Fitting a minibinder to ribosomal protein uL18

The starting design is a helical minibinder of 71 residues, and it has no well-defined position on its target, large ribosomal subunit protein uL18 from Cytomitobacter (possibly just one domain of it). The structures here are all models, so every effect on binding is a prediction and none is a measurement.

Target: MSRLAISFCRRQQRRRYKLRLNNAGNRLRLSVFKSNKFIYAQAIDDANHITIASVSSNSKDFPKDSLKTYGMESFKWIGKQIADKLKAKNKTKIVFDIGGWKMHGCIKALADTARENGLEF

Starting design: DDYREAQFMLQAKYADAAGDEFRDEIGSLFTRAVRVIRSEADVQEFRRRLERLGLNSDEGVRFLRELLRAQ

Predicted starting complex, target first:
Amino acid sequence: MSRLAISFCRRQQRRRYKLRLNNAGNRLRLSVFKSNKFIYAQAIDDANHITIASVSSNSKDFPKDSLKTYGMESFKWIGKQIADKLKAKNKTKIVFDIGGWKMHGCIKALADTARENGLEF
Amino acid sequence: DDYREAQFMLQAKYADAAGDEFRDEIGSLFTRAVRVIRSEADVQEFRRRLERLGLNSDEGVRFLRELLRAQ
Repeated sequence: MSRLAISFCRRQQRRRYKLRLNNAGNRLRLSVFKSNKFIYAQAIDDANHITIASVSSNSKDFPKDSLKTYGMESFKWIGKQIADKLKAKNKTKIVFDIGGWKMHGCIKALADTARENGLEF
Repeated sequence: DDYREAQFMLQAKYADAAGDEFRDEIGSLFTRAVRVIRSEADVQEFRRRLERLGLNSDEGVRFLRELLRAQ
């Protein structure tokens, strides 16, 4: 087993353990990812290992004619949509998981919009 | 970190191929597989789930086998 693969596996296990310790209230983990092509947000129920809701800028609901895939307003739209989906399921308490991203710029806009639309974190 | 990027890129690729109504199911499939993979039987269940959706499972299976081997 390579040194990189071992380090990767151990880091993943420690992160998952830490998140479970902090999630005493059975909160969903809102995971955000972005690439050059799209924005992807999913709310994960770690206890059951399922995705409860997800939103992508590639979805047919995304207003492609009025929003750019990678702009500030696109992140706000993602934040509102995921909040609306979670409200519909009565699962508004979340832990925000942005991985290695910083809480500023577009990621902050997503988080602020989600919070404004009823998510608690 | 490298495995999360690979995971989410594959999730997006499969969701694009399967259609938007299957995005949550594909997310759950990957989330479950990554959390609970223990054996080749888990890899084959993952393969069957992707193939039931009409998807080419090769990239996803390779990813999951590499993750299994890293354990």

Each candidate makes its swaps in the parent sequence, meaning the best binder so far, and is compared with it.

We begin with D16N, which is predicted to bind about as well as the starting design. It removes a negative charge from the binder's first helix while keeping the side chain's shape. Neither version has a reliable placement, so there are no contacts to interpret, and the parent stays.

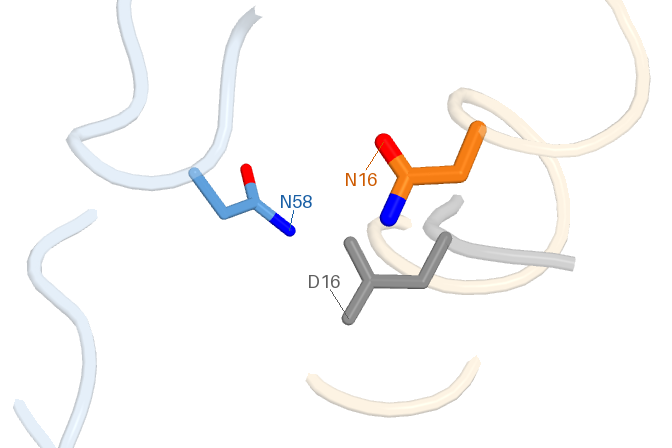
D16N near target N58, with the old side chain in gray, the new one in orange and target residues in blue. The close-ups each come from a single predicted structure, whose polar contacts are dashed; the discussion ignores those that don't recur across predictions.

With E5Q and F8I together, the binder is predicted to bind more weakly. The first helix gives up a charge and trades an aromatic ring for a branched side chain. The placement remains uncertain, and we cannot tell which swap is responsible.

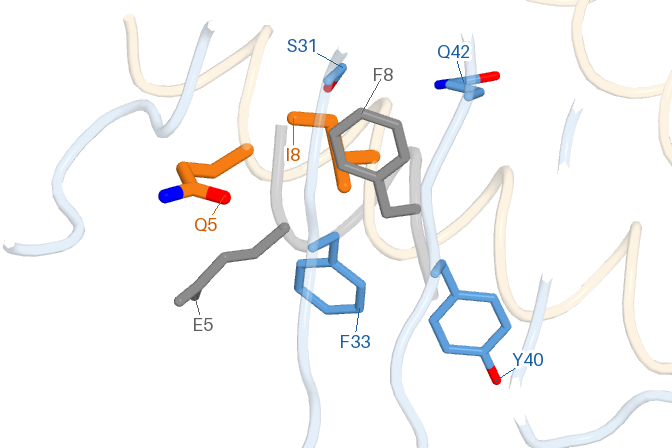
F8I and E5Q, with target S31, F33, Y40 and Q42.

A12L is predicted to bind more tightly and becomes the parent sequence. The binder now has a defined position, with the new leucine on its first helix lying against target F38 and Y40. These aromatics sit on a strand of the target, and leucine probably supplies a nonpolar surface that alanine is too short to offer them.

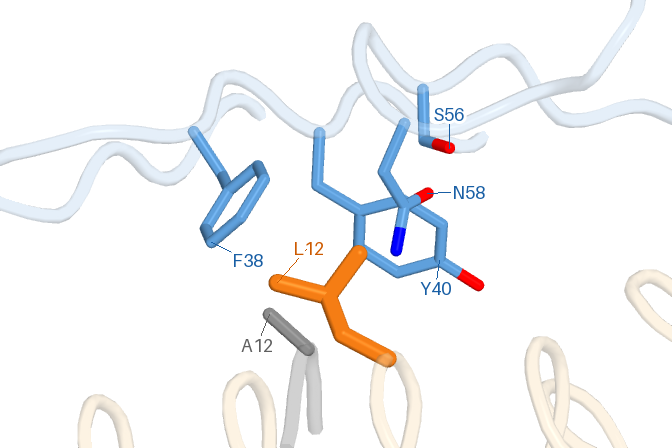
A12L beside target F38, Y40, S56 and N58.

R23Q with G27A, both in the second helix, gives a candidate predicted to bind more tightly, and both swaps are kept. Where arginine rested against target Y40 and S54, glutamine hydrogen-bonds to the side chain and backbone of S54. Glycine only grazed target Q42 and T51, whereas alanine sits against T51 and should also steady the helix. Binder D24 gains a salt bridge to target K85, though binder D20 lets go of target S59. Either swap could account for the gain.

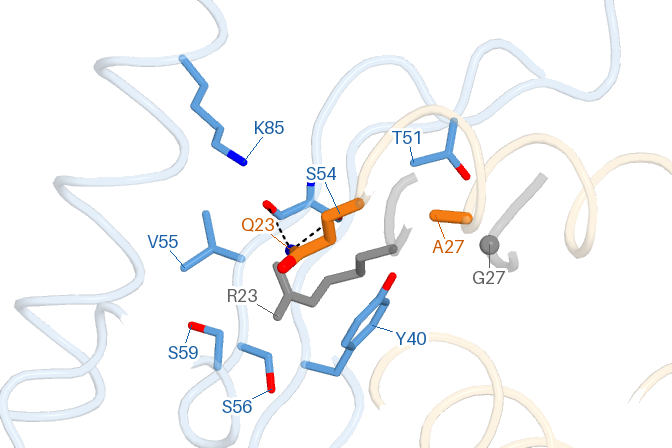
R23Q and G27A among target Y40, T51, S54 and K85.

The pair E5K and L12E is predicted to bind much more weakly. In the parent, E5 lies against target F33 and F38 and hydrogen-bonds to target S35, while L12 covers target F38, Y40, S56 and N58. Reversing one charge and bringing another to the aromatic patch are both plausible liabilities, and the binder no longer settles anywhere.

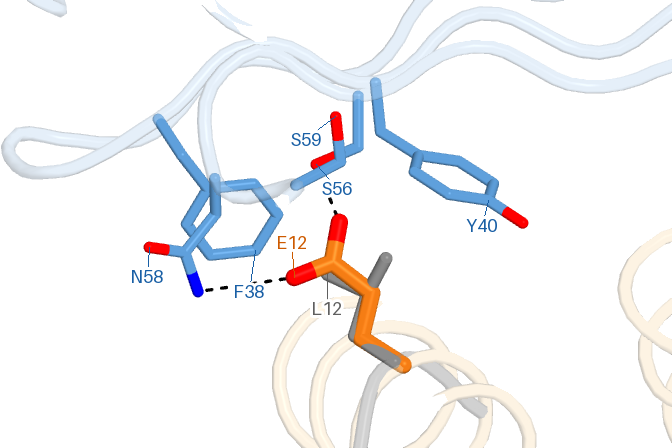
L12E with target F38, Y40, S56 and N58.

For R4P with D16P, the prediction is much weaker binding. R4 had leaned on target F33, albeit near the like charge of target R16, and D16 had a salt bridge to target K60. Proline lacks a backbone hydrogen-bond donor, so these swaps may distort the first helix as well as removing those side chains. No dependable arrangement survives.

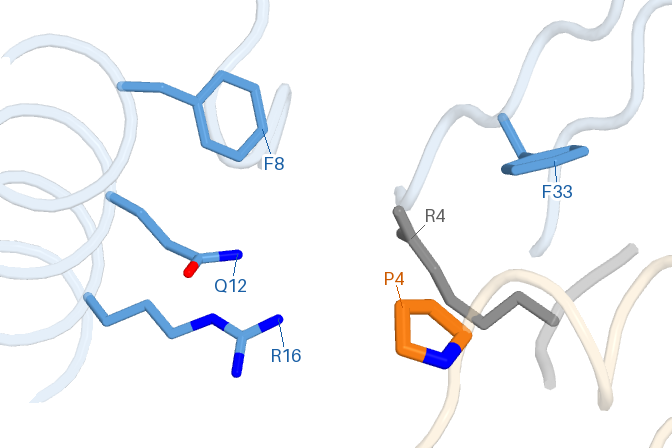
R4P near target F8, Q12, R16 and F33.

F8L combined with R35A is predicted to bind more tightly, making this the new parent. Leucine meets the same target aromatics as phenylalanine did, F33, F38 and Y40. Alanine likewise keeps arginine's contact with target H49, while binder V36 loses touch with it. With the partners so little changed, the contacts explain neither the gain nor which swap brings it.

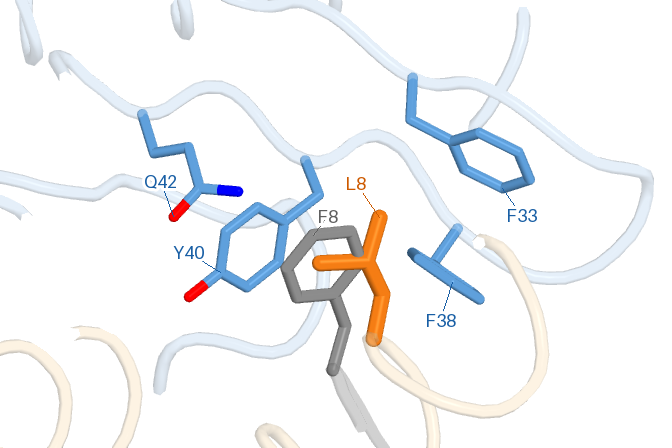
F8L facing target F33, F38, Y40 and Q42.

Introducing L8M and A27W yields a candidate predicted to bind much more weakly. It has no clear docking position, where the parent had L8 on the target's aromatics and A27 against target T51. Tryptophan may be too large for a spot that alanine already fills, although the more flexible methionine could contribute too.

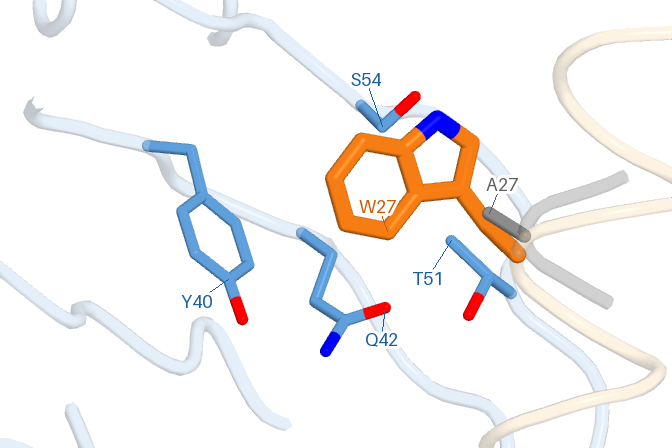
A27W with target Y40, Q42, T51 and S54.

L12D on its own is predicted to bind more weakly. Aspartate hydrogen-bonds to target S56 and N58 but abandons target F38 and Y40. Binder E5, L8 and M9 also come away from F38. Even with a new hydrogen bond from binder Q11 to target Q42, the polar gains apparently do not repay the lost cover over the aromatics.

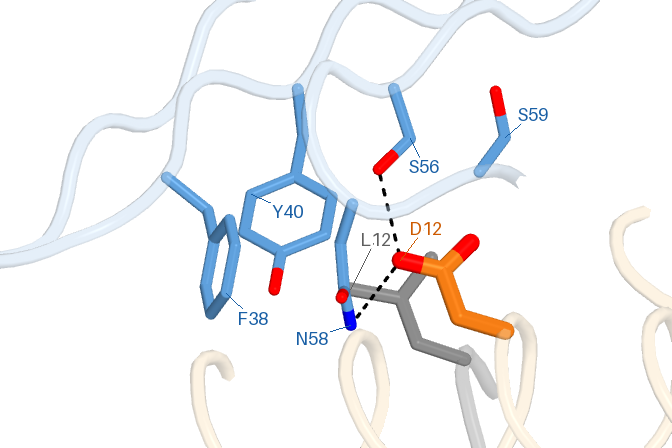
L12D beside target F38, Y40, S56 and N58.

A35N is predicted to bind more weakly than its parent. Asparagine still touches target H49, and binder V36 regains its contact there, so the contacts do not account for the decline. Asparagine's poorer fit to a helical backbone is one possible reason.

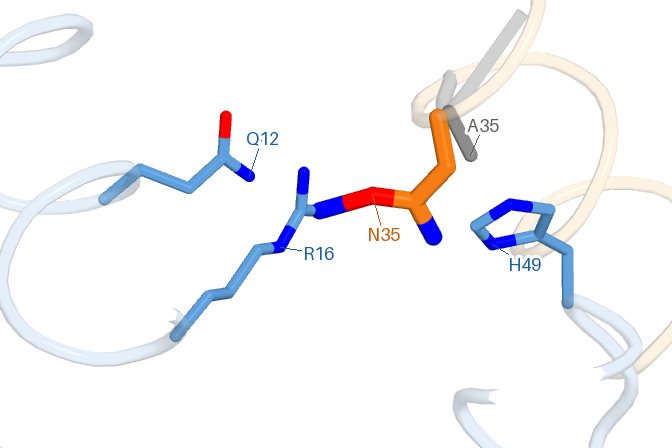
A35N near target Q12, R16 and H49.

With L12Y, predicted binding is essentially unchanged, and leucine stays. Tyrosine keeps target Y40 and N58, reaches target S56 and S59, and hydrogen-bonds to the backbone of target V55. In exchange, binder positions 5, 8 and 12 all leave target F38, and binder E5 loses its hydrogen bond to target S35. The gains and losses seem to cancel, and unlike aspartate, the ring still covers Y40.

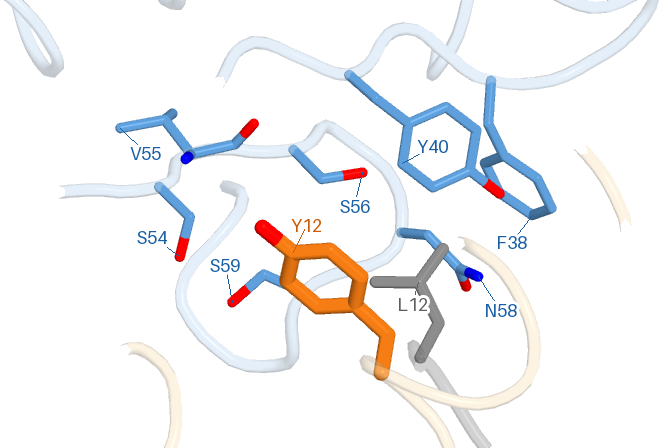
L12Y among target F38, Y40, V55, S56, N58 and S59.

The candidate carrying Q23F is predicted to bind far more weakly. Glutamine's amide hydrogen-bonds to target S54, including its backbone, and a phenyl ring can do none of that. The loss of polar pairing, perhaps along with the added bulk, may be why the binder's placement becomes uncertain.

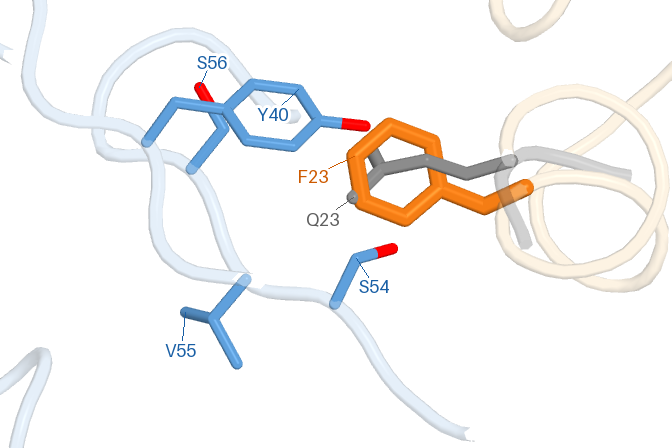
Q23F with target Y40, S54, V55 and S56.

E5Q alone makes no appreciable difference to predicted binding and is not kept. Glutamine stays on target F33 but gives up target F38 and the hydrogen bond to target S35, so those contacts look dispensable at this position. That casts some suspicion on F8I in the earlier pairing, though the parent was different then.

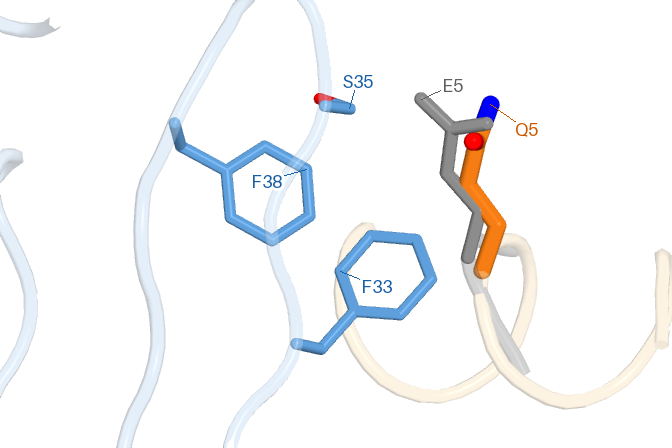
E5Q beside target F33, S35 and F38.

R4K together with A27T is predicted to bind much more weakly. In this parent, R4 lies on target F33 and hydrogen-bonds to target S31 and the backbone of V32. Lysine keeps the charge but lacks arginine's flat, branched set of donors, and threonine may crowd target T51 where alanine fits. Either could leave the binder without its defined position.

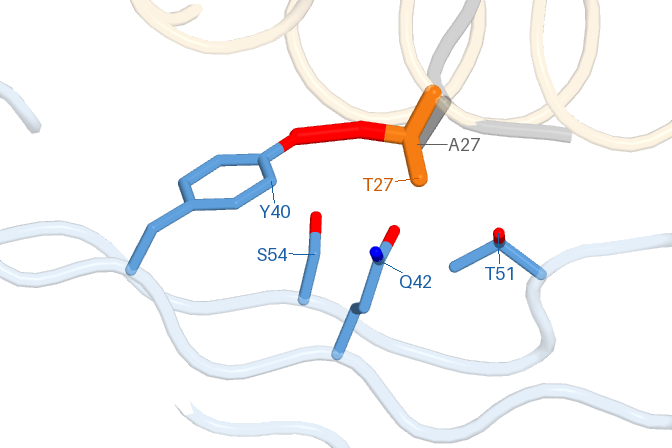
A27T near target Y40, Q42, T51 and S54.

Much weaker binding is predicted for F22N with Q23R. Arginine keeps the hydrogen bond to the backbone of target S54 and pairs with target D61, but it loses the S54 side chain and brings positive charge close to target K85. Binder D24 loses its salt bridge to that lysine, and binder D20 leaves target K60. Position 22 has no persistent target contact either way, though removing its ring could loosen the binder's own fold.

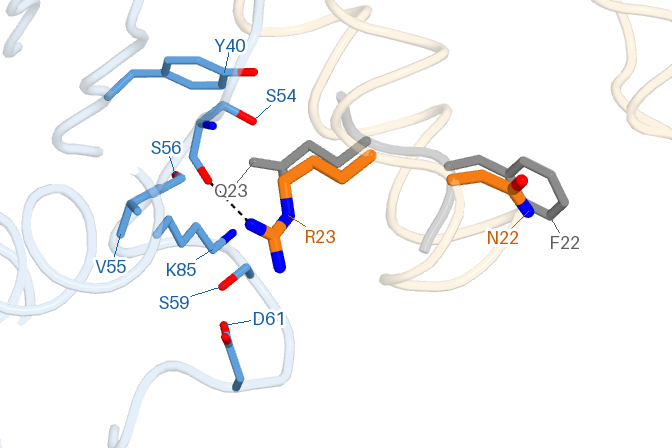
Q23R and F22N, with target S54, D61 and K85.

L12F paired with S28R is predicted to bind far more weakly, with no trustworthy placement to inspect. The parent's L12 meets target F38, Y40 and N58, while its small S28 tucks against target I50 and hydrogen-bonds to the backbone of target T51. Since tyrosine is tolerated at 12, the long arginine at 28 is the likelier problem, but neither swap is tested alone.

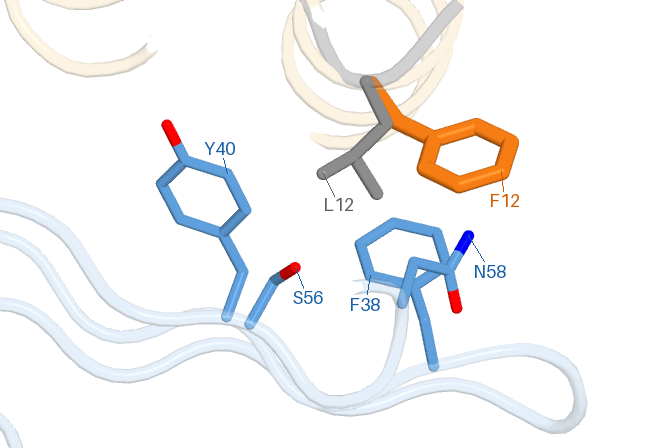
L12F laid onto the parent's pose, with target F38, Y40, S56 and N58.

Y3M with Q44E is predicted to bind more tightly, and both enter the parent sequence. Tyrosine had no lasting contact with the target, whereas methionine lies against target L4, A5 and F8, a nonpolar stretch of helix that suits a flexible hydrophobic chain. Position 44, in the binder's third helix, makes no regular target contact before or after. Methionine is the more obvious explanation, though an indirect effect of glutamate cannot be excluded.

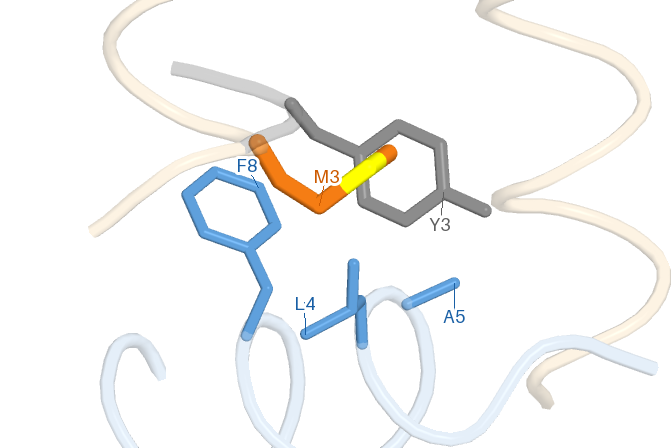
Y3M beside target L4, A5 and F8.

A candidate with L8I and S28L is predicted to bind much more weakly and has no settled position. Isoleucine branches closer to the backbone than leucine and may fit target F33, F38 and Y40 less well. Leucine at 28 adds bulk beside target I50 and removes the hydroxyl available to the backbone of target T51. Their effects cannot be separated.

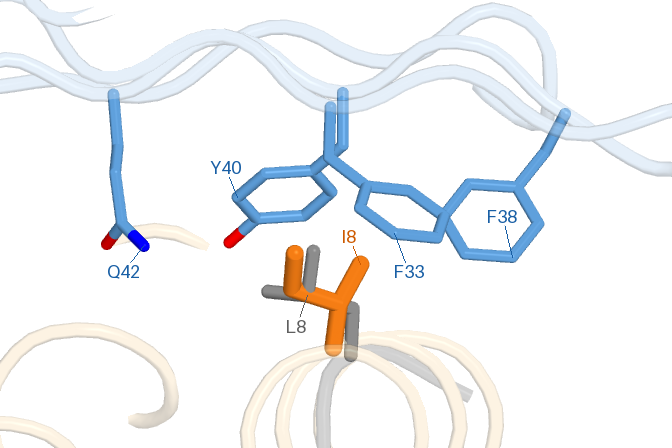
L8I laid onto the parent's pose, with target F33, F38, Y40 and Q42.

M3L and T31F together are predicted to bind far more weakly. Leucine has less reach than the methionine on the target's helix. Phenylalanine replaces a compact threonine that sits against target H49 and I50 and hydrogen-bonds to target T51. Crowding there is a reasonable guess, but with the placement now unreliable, neither swap can be singled out.

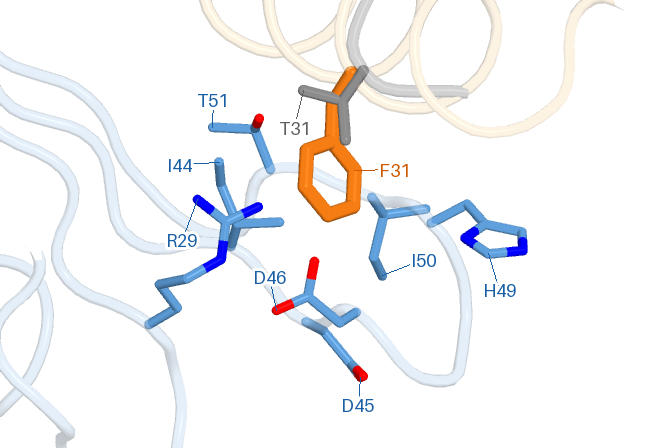
T31F laid onto the parent's pose, with target I44, H49, I50 and T51.

The best design therefore carries Y3M, F8L, A12L, R23Q, G27A, R35A and Q44E. It has a well-defined modeled interface and is predicted to bind much more tightly than the starting design.

Final design: DDMREAQLMLQLKYADAAGDEFQDEIASLFTRAVAVIRSEADVEEFRRRLERLGLNSDEGVRFLRELLRAQ

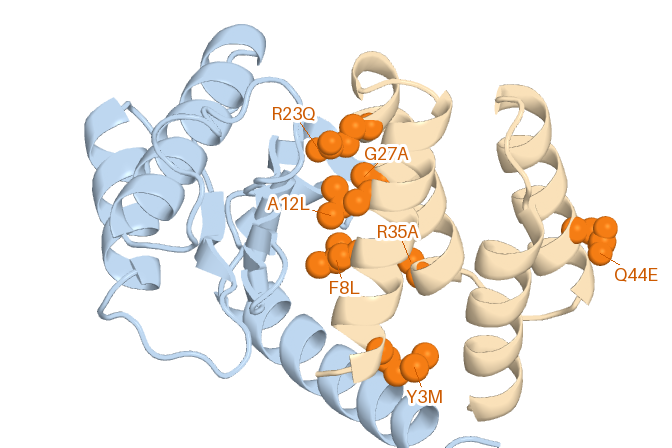
The final complex, with the target in pale blue, the binder in pale orange and side chains that differ from the start as orange spheres.

On the binder's first helix, the predictions favor nonpolar cover for the target's F33, F38 and Y40, supplied by leucines at 8 and 12 with M9 alongside. Position 12 has the clearest evidence: leucine improves on alanine, tyrosine does about as well as leucine, and aspartate is a setback. The favored design also uses R4 to hydrogen-bond to the target strand at S31 and V32, while position 5 accepts glutamate or glutamine. Binder M3 meets the nonpolar face of a target helix, which L67 and A70 on the binder's fourth helix also touch.

On the second helix, the predictions favor polar partners for the target's S54 and K85, namely Q23 and D24, followed by compact side chains along the target strand from H49 to T51: A27, S28, T31 and A35. They argue against phenylalanine at 23 and asparagine at 35. Larger residues at 27, 28 or 31, arginine at 23 and prolines in the first helix also look best avoided, with the caution that each of these appears only alongside another swap.